The target is the ubiquitin-like domain of RanBP-type and C3HC4-type zinc finger-containing protein 1 from zebrafish (Danio rerio), with this sequence: LAVVVEDASSSCCVSVKVFPHSTIGALKQQVFSDYGFHPRVQRWVIGQSLCSDHRSLASYGVQRDGDTAFLYLISAR
The binder is a nanobody, and the starting design reads: DVQLQASGGGSVQAGGSLRLSCVASQNISNILILGWYRQVPGSQRERVALILGGETDLAGSVEGRFTISRDNAKNSIYLQMNNLKPEDSAVYYCRALGSREYWGQGTQVTVSS

The predicted pose of the binder on its target:
């Protein structure tokens, strides 16, 4: 899964290994573990959908390879 | 295709206010991500303000001073900028991300001390 990550001052593209059956919540935990971004500041966008934690990546149309997702990092407050 | 036209920039003294407008050529009520970004020559473009679904987020350097909003009836996005500082001087770009990414042409904001 290609992930375009954007925070307030930068953007970059990273590759994240995913399983289509995994939920967005699990993805948030994986990203927290691998990159340190707390799930609270993560906002996932796939296609034109703001993703819900309980839904699977497959429900947003994600396959193992070649798909792109967007991760917006918002302010913690 | 969505075309975005930014306006409202100009020169102001520090402490002043400006309101930027960005008018879309099509209905924006279904656009998930709307934002304002700024760029100073020689630097990367920075995210200033974001509307993401029903949630808004402001960069820390402008929080309390800037407000992002949209008016779906006018297909417009606004950035209200209060208490402007010289470091806010930049070209400001509006962005819409729907099925494709669209950027406005930019509007210059210059804040003199």
């Amino acid at each position: 899964l290609a992930v375009v990550v954007e925070d307030a001052s930068s953007s970059c593209c990273v590759s994240v290994k995913v399983f289509p059956h995994s939920t967005i919540g699990a993805l948030k935990q994986q990203v927290f573990s691998d990159y340190g971004f707390h799930p609270r500041v993560q906002r996932w966008v796939i296609g034109q959908s703001l993703c819900s934690d309980h839904r699977s990546l497959a429900s947003y149309g994600v396959q193992r390879d070649g798909d792109t997702a967007f991760l917006y990092l918002i302010s913690a407050r | 295709d969505v075309q975005l036209q930014a306006s409202g920039g100009g020169s102001v003294q520090a402490g002043g206010s400006l309101r930027l407008s960005c008018v879309a050529s099509q209905n924006i009520s279904n656009i998930l991500i709307l934002g304002w970004y700024r760029q100073v020559p020689g630097s990367q473009r920075e995210r200033v303000a974001l509307i993401l679904g029903g949630e808004t987020d402001l960069a820390g350097s402008v929080e309390g001073r800037f407000t992002i909003s949209r008016d779906n009836a006018k297909n417009s996005i606004y950035l209200q900028m209060n208490n402007l500082k010289p470091e806010d001087s930049a070209v400001y770009y509006c962005r819409a991300l729907g099925s494709r990414e669209y950027w406005g042409q930019g509007t210059q904001v210059t804040v003199s001390s």

Residues are numbered sequentially along each chain as shown, not by an antibody scheme. The binding site on the target combines a greasy strand surface (Val45, Phe70, Tyr72), charged Glu6 and Arg43, and loops holding Gly47 to Leu50 and Ile74 to Ser75. In the starting model, the binder's Leu32, Ile33 and Leu52 cover the greasy part, Arg47 and Arg95 pair with target Glu6, Glu55 pairs with target Arg43, and Asp57 holds target Ser75. All structures and effects described here are computed, with the effects judged from the modelled interface, and none has been measured.

The first variant combines two mutations, p.Leu32Pro in CDR1 and p.Ser99Tyr in CDR3. Leu32 packs against target Val45, Ser49 and Leu50, while Ser99 only grazes target Gln48. The variant is expected to be a stronger binder and becomes the current lead. Pro32 now rests on Gln48, and Tyr99 covers Gly47 and Gln48. The larger aromatic side chain probably adds contact area, but the pair cannot be separated here.

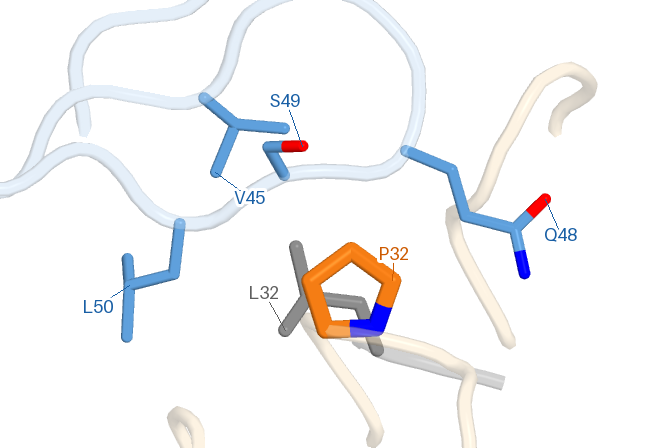
p.Leu32Pro beside target Val45, Gln48, Ser49 and Leu50, with the old side chain gray, the new one orange and the target residues blue. These views use one predicted model apiece and draw its polar contacts as dashes; the text counts only contacts that most of the models share.

Next come p.Asp57Tyr in CDR2 and p.Leu97Ile in CDR3. Asp57 packs on target Ile74 and Ser75 and hydrogen-bonds to Ser75, through both its side chain and its backbone. Leu97 packs on target Phe70 and Tyr72. Predicted binding is drastically reduced, so the current lead stays. The model finds no reliable placement for the complex, leaving no new contacts to interpret. Losing the acid's hydrogen bonds may contribute, though either mutation could be responsible.

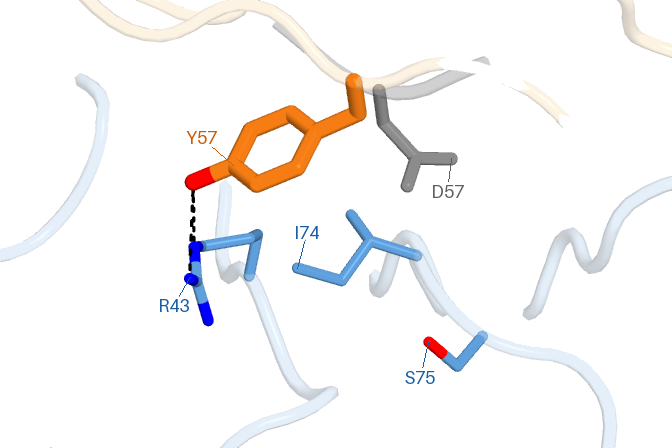
p.Asp57Tyr near target Arg43, Ile74 and Ser75.

p.Asp57Gln tests the same position alone, swapping the acid for a longer, uncharged but still polar side chain. The modelled interaction gets weaker, and the lead is kept. Gln57 still packs on target Ile74 but loses its hold on Ser75, and the nearby backbone hydrogen bond from binder Leu58 to Ser75 goes too. Polarity alone, it seems, does not replace the shorter, charged Asp.

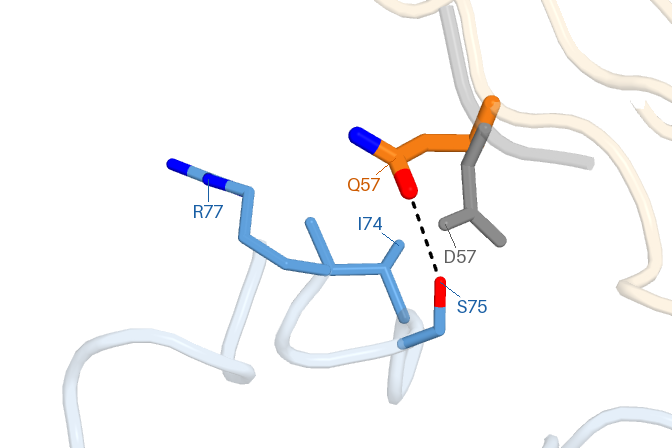
p.Asp57Gln near target Ile74, Ser75 and Arg77.

With p.Asp57Leu, a greasy side chain takes the place of the acid that bonds to target Ser75. Predicted affinity decreases sharply, and the lead does not change. Again the complex has no dependable modelled arrangement. A likely reason is that leucine's side chain cannot form hydrogen bonds with Ser75.

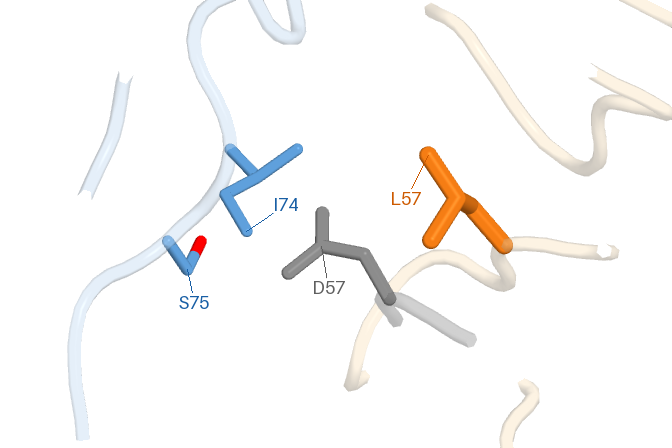
p.Asp57Leu near target Ile74 and Ser75.

p.Ile31Arg, in CDR1, puts a long positive side chain where isoleucine makes only marginal contact with target Gln48. The variant is expected to be a weaker binder and is set aside. Arg31 touches Gln48 no more than Ile31 did, and the neighboring Asn30 loses its backbone hydrogen bond to that residue. The added charge appears to find no partner.

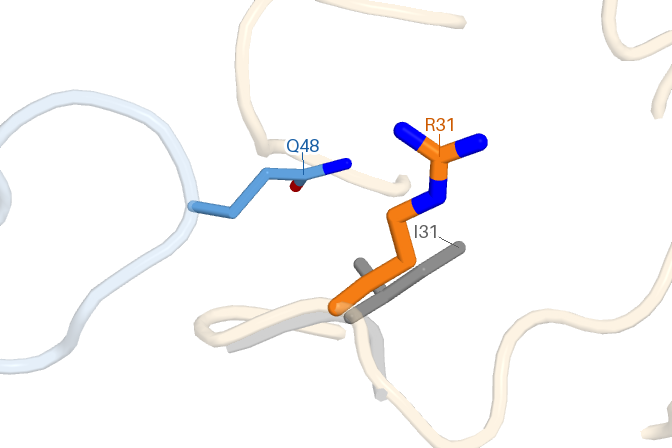
p.Ile31Arg near target Gln48.

p.Leu50Ile, in CDR2, exchanges two greasy side chains of equal size at a position that only brushes target Tyr72. Predicted binding is essentially unchanged, so the current lead remains. Ile50 keeps the same light touch. Elsewhere, Leu52 gains packing on Tyr72 and Tyr99 a backbone hydrogen bond to Gln48, while Asn30 loses its own bond to Gln48 and Asp57 its packing on Ser75. Such a conservative swap at the rim plausibly matters little.

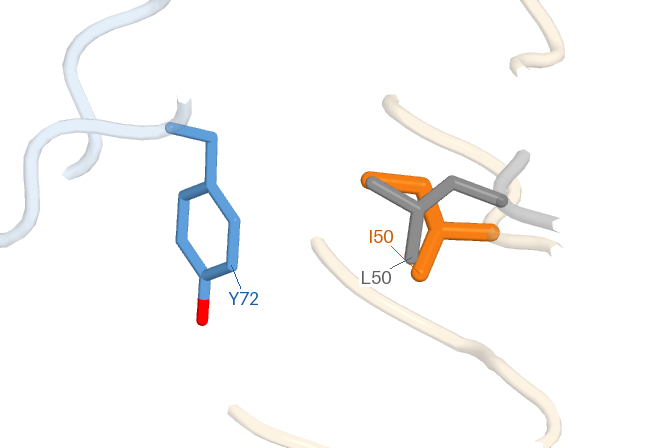
p.Leu50Ile near target Tyr72.

Two mutations follow together: p.Asn30Ser in CDR1 and p.Leu97Phe in CDR3. Asn30 offers target Gln48 a backbone hydrogen bond, and Leu97 packs on target Phe70 and Tyr72. The modelled interaction is about as strong as before, and the lead stays. Ser30 merely skims Gln48, Phe97 keeps Phe70 but not Tyr72, and Tyr99 no longer packs on Gly47. These losses do not explain the flat result, and the two mutations cannot be told apart.

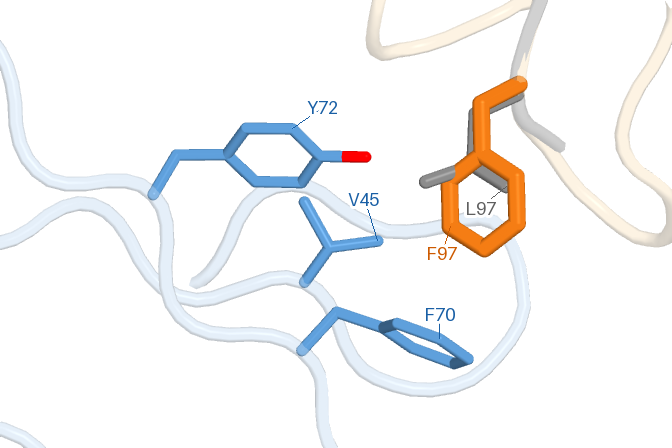
p.Leu97Phe near target Val45, Phe70 and Tyr72.

p.Tyr99Gln removes the aromatic ring that lies on target Gly47 and Gln48, leaving a polar chain. Predicted affinity holds steady, with no change of lead. Gln99 makes no lasting contact with the target, and the Asn30 backbone bond to Gln48 disappears as well. The contacts do not show what compensates.

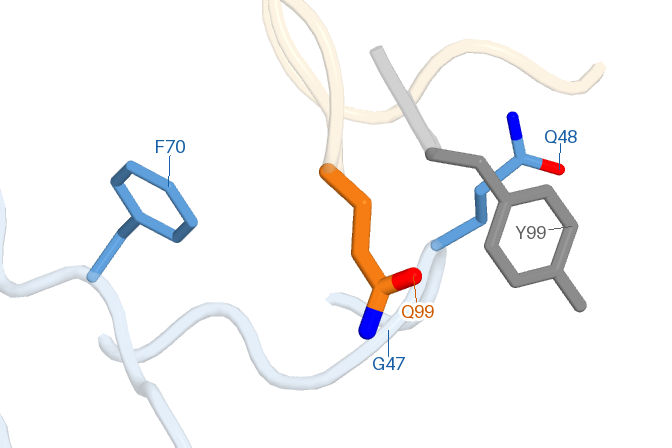
p.Tyr99Gln near target Gly47, Gln48 and Phe70.

p.Asp57Met returns to the residue that bonds to target Ser75, this time with a long, flexible, greasy side chain. Predicted binding falls steeply, and the lead is retained. No trustworthy model of the complex emerges. Like leucine, methionine brings neither Asp57's charge nor its hydrogen bonds, which probably counts against it.

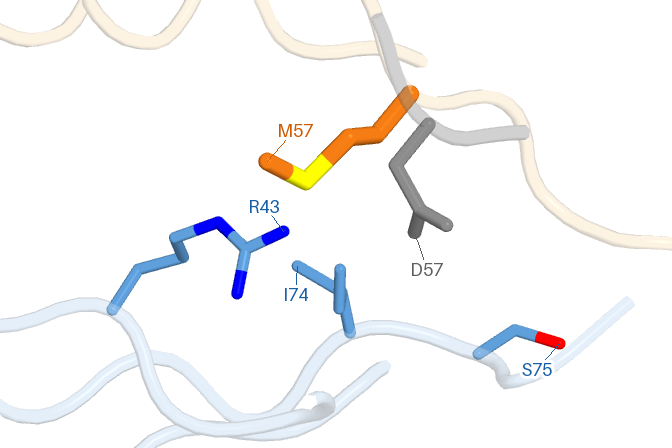
p.Asp57Met near target Arg43, Ile74 and Ser75.

p.Gly98His gives a side chain to a CDR3 glycine that barely meets target Gly47 and Gln48. Predicted affinity increases, and this variant becomes the current lead. His98 packs on Gln48, while binder Arg95 gains packing on target Tyr72 and Leu97 on Val45. The Asn30 backbone bond to Gln48 is lost. The likely benefit is extra surface where glycine has little to offer.

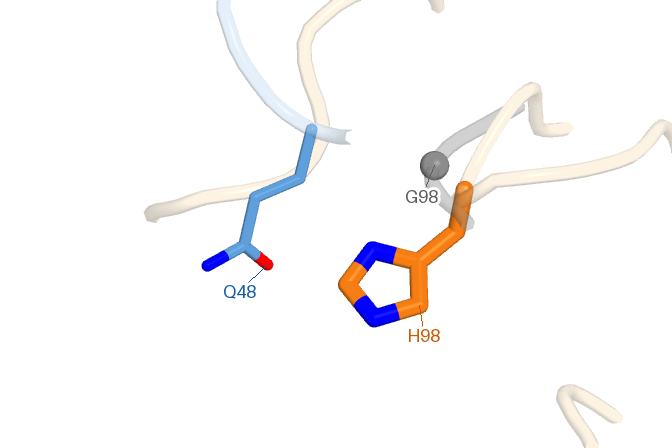
p.Gly98His near target Gln48.

p.Leu52Ile, in CDR2, alters only the branching of a greasy side chain that packs on target Arg43 and Ile74. The variant is expected to be a weaker binder, so the lead holds. Ile52 keeps Arg43 but trades Ile74 for Leu50, and Leu58 loses its backbone bond to Ser75. New hydrogen bonds from His98 to Gln48 and Tyr99 to Gly47 evidently do not make up for this. Side-chain shape may therefore matter here.

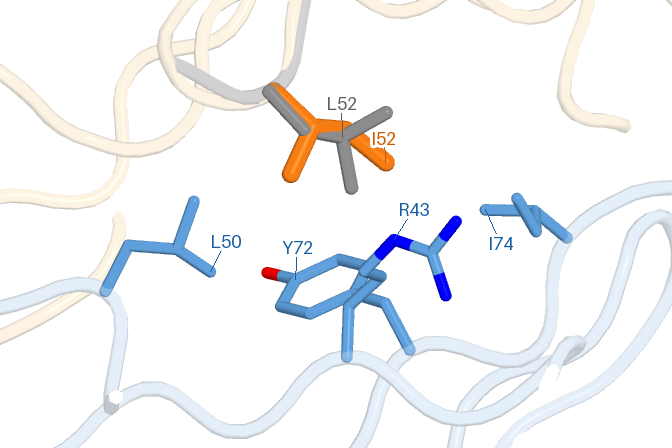
p.Leu52Ile near target Arg43, Leu50, Tyr72 and Ile74.

p.Tyr99Ser shrinks the residue that, in this lead, packs on target Gly47 and Gln48 and hydrogen-bonds to Gln48. Predicted binding is reduced, and the lead is unchanged. Ser99 keeps the hydrogen bond but loses the packing, so lost contact area is a plausible cause. The caveat is that glutamine, tried in the earlier lead, also gave up that packing at no predicted cost.

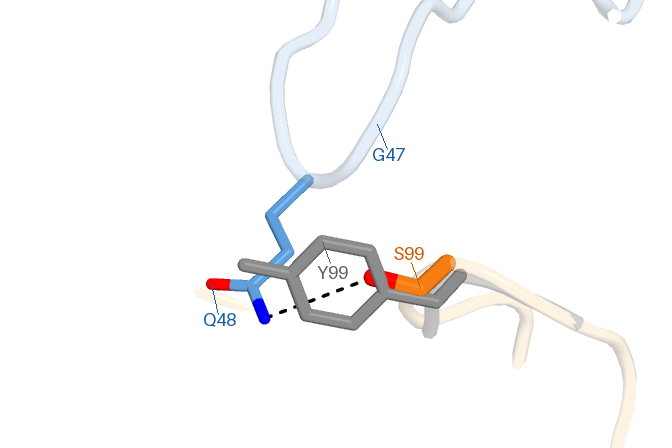
p.Tyr99Ser near target Gly47 and Gln48.

p.Leu97His places a polar aromatic ring where leucine packs on target Val45, Phe70 and Tyr72. The modelled interaction gets stronger, and the variant becomes the current lead. His97 retains all three packing contacts and adds a hydrogen bond to Tyr72. Farther off, Arg47 gains hydrogen bonds to the backbone of Glu6 and Asp7, and Glu63 forms a salt bridge with target Arg77. Histidine probably suits this spot because it can both pack and hydrogen-bond.

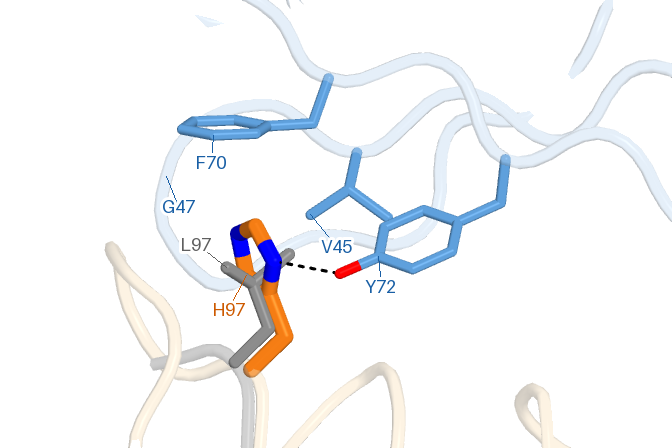
p.Leu97His near target Val45, Gly47, Phe70 and Tyr72.

p.Tyr99Phe removes only the hydroxyl group from the ring packed on target Gly47 and Gln48. Predicted binding is unchanged, and the lead stays in place. Phe99 preserves both contacts, which suggests that the ring matters more than the hydroxyl.

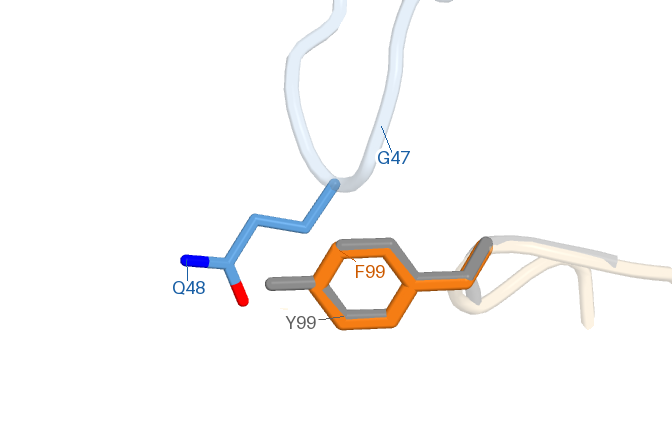
p.Tyr99Phe near target Gly47 and Gln48.

p.His97Phe and p.Tyr99His are then made together. His97 packs on target Val45, Phe70 and Tyr72 and hydrogen-bonds to Tyr72; Tyr99 packs on Gly47 and Gln48. Predicted affinity drops severely, and the lead survives. Phe97 loses both contacts with Tyr72, while His99 gives up Gly47 but packs on and hydrogen-bonds to Gln48. The missing polar contact with Tyr72 may be part of the cause, but the share of each mutation is unknown.

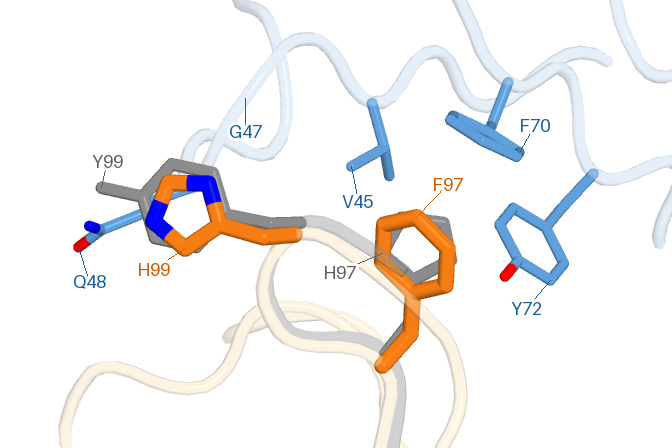
p.His97Phe and p.Tyr99His near target Val45, Gly47, Gln48, Phe70 and Tyr72.

p.Arg95Leu replaces a CDR3 arginine that forms a salt bridge with target Glu6 and both packs on and hydrogen-bonds to Tyr72. The modelled interaction is no stronger or weaker, so the lead is kept. Leu95 barely reaches Tyr72, and the contacts of Tyr37 and Arg47 with the Glu6 side chain vanish too. Binder Glu101 gains a hydrogen bond to Tyr72, and removing a positive charge may ease that, but the contacts do not fully explain the balance.

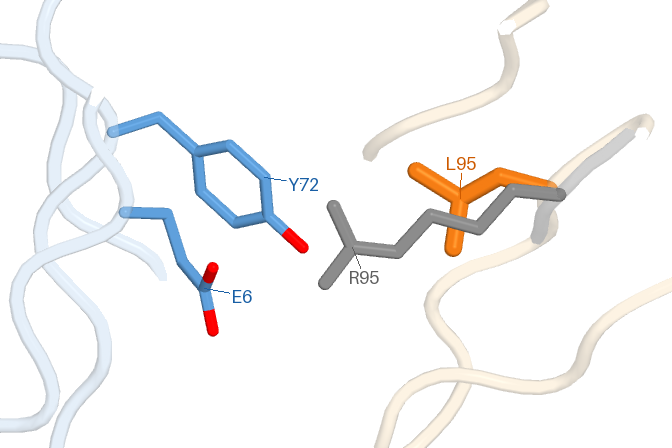
p.Arg95Leu near target Glu6 and Tyr72.

The overall best design therefore carries p.Leu32Pro, p.Leu97His, p.Gly98His and p.Ser99Tyr, and its predicted binding is far better than that of the start: DVQLQASGGGSVQAGGSLRLSCVASQNISNIPILGWYRQVPGSQRERVALILGGETDLAGSVEGRFTISRDNAKNSIYLQMNNLKPEDSAVYYCRAHHYREYWGQGTQVTVSS

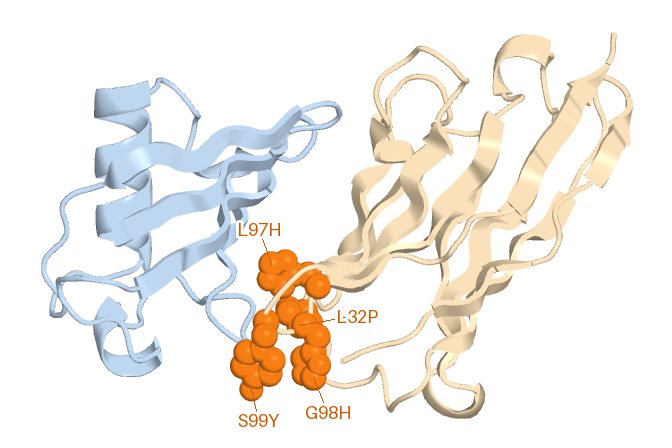
The whole final complex, with the target pale blue, the binder pale orange and the side chains that differ from the start shown as orange spheres.

For this target, the predictions favor a binder that keeps a short acid at position 57 to hold Ser75. Every replacement tried there scores worse, most severely the greasy ones, although tyrosine was tested only alongside another mutation. Position 97 faces Val45, Phe70 and Tyr72 and favors a side chain that packs and also hydrogen-bonds, as histidine does. Position 98 gains from histidine over glycine. At position 99, a tyrosine or phenylalanine ring over Gly47 and Gln48 is a sound choice and serine a poor one, while glutamine's neutral result leaves the need for a ring uncertain. Leucine is preferred to isoleucine at 52, but the two are interchangeable at 50. Arginine at 31 is best avoided. Proline at 32 comes only with Tyr99, so its own value is unproven.

The charged contacts call for more caution. Arg47 with Glu6, Glu55 with Arg43 and Glu63 with Arg77 look complementary and are reasonable to keep, yet none was varied. Arg95, despite its salt bridge, appears replaceable. A visible contact is thus a clue to what matters, not proof of it.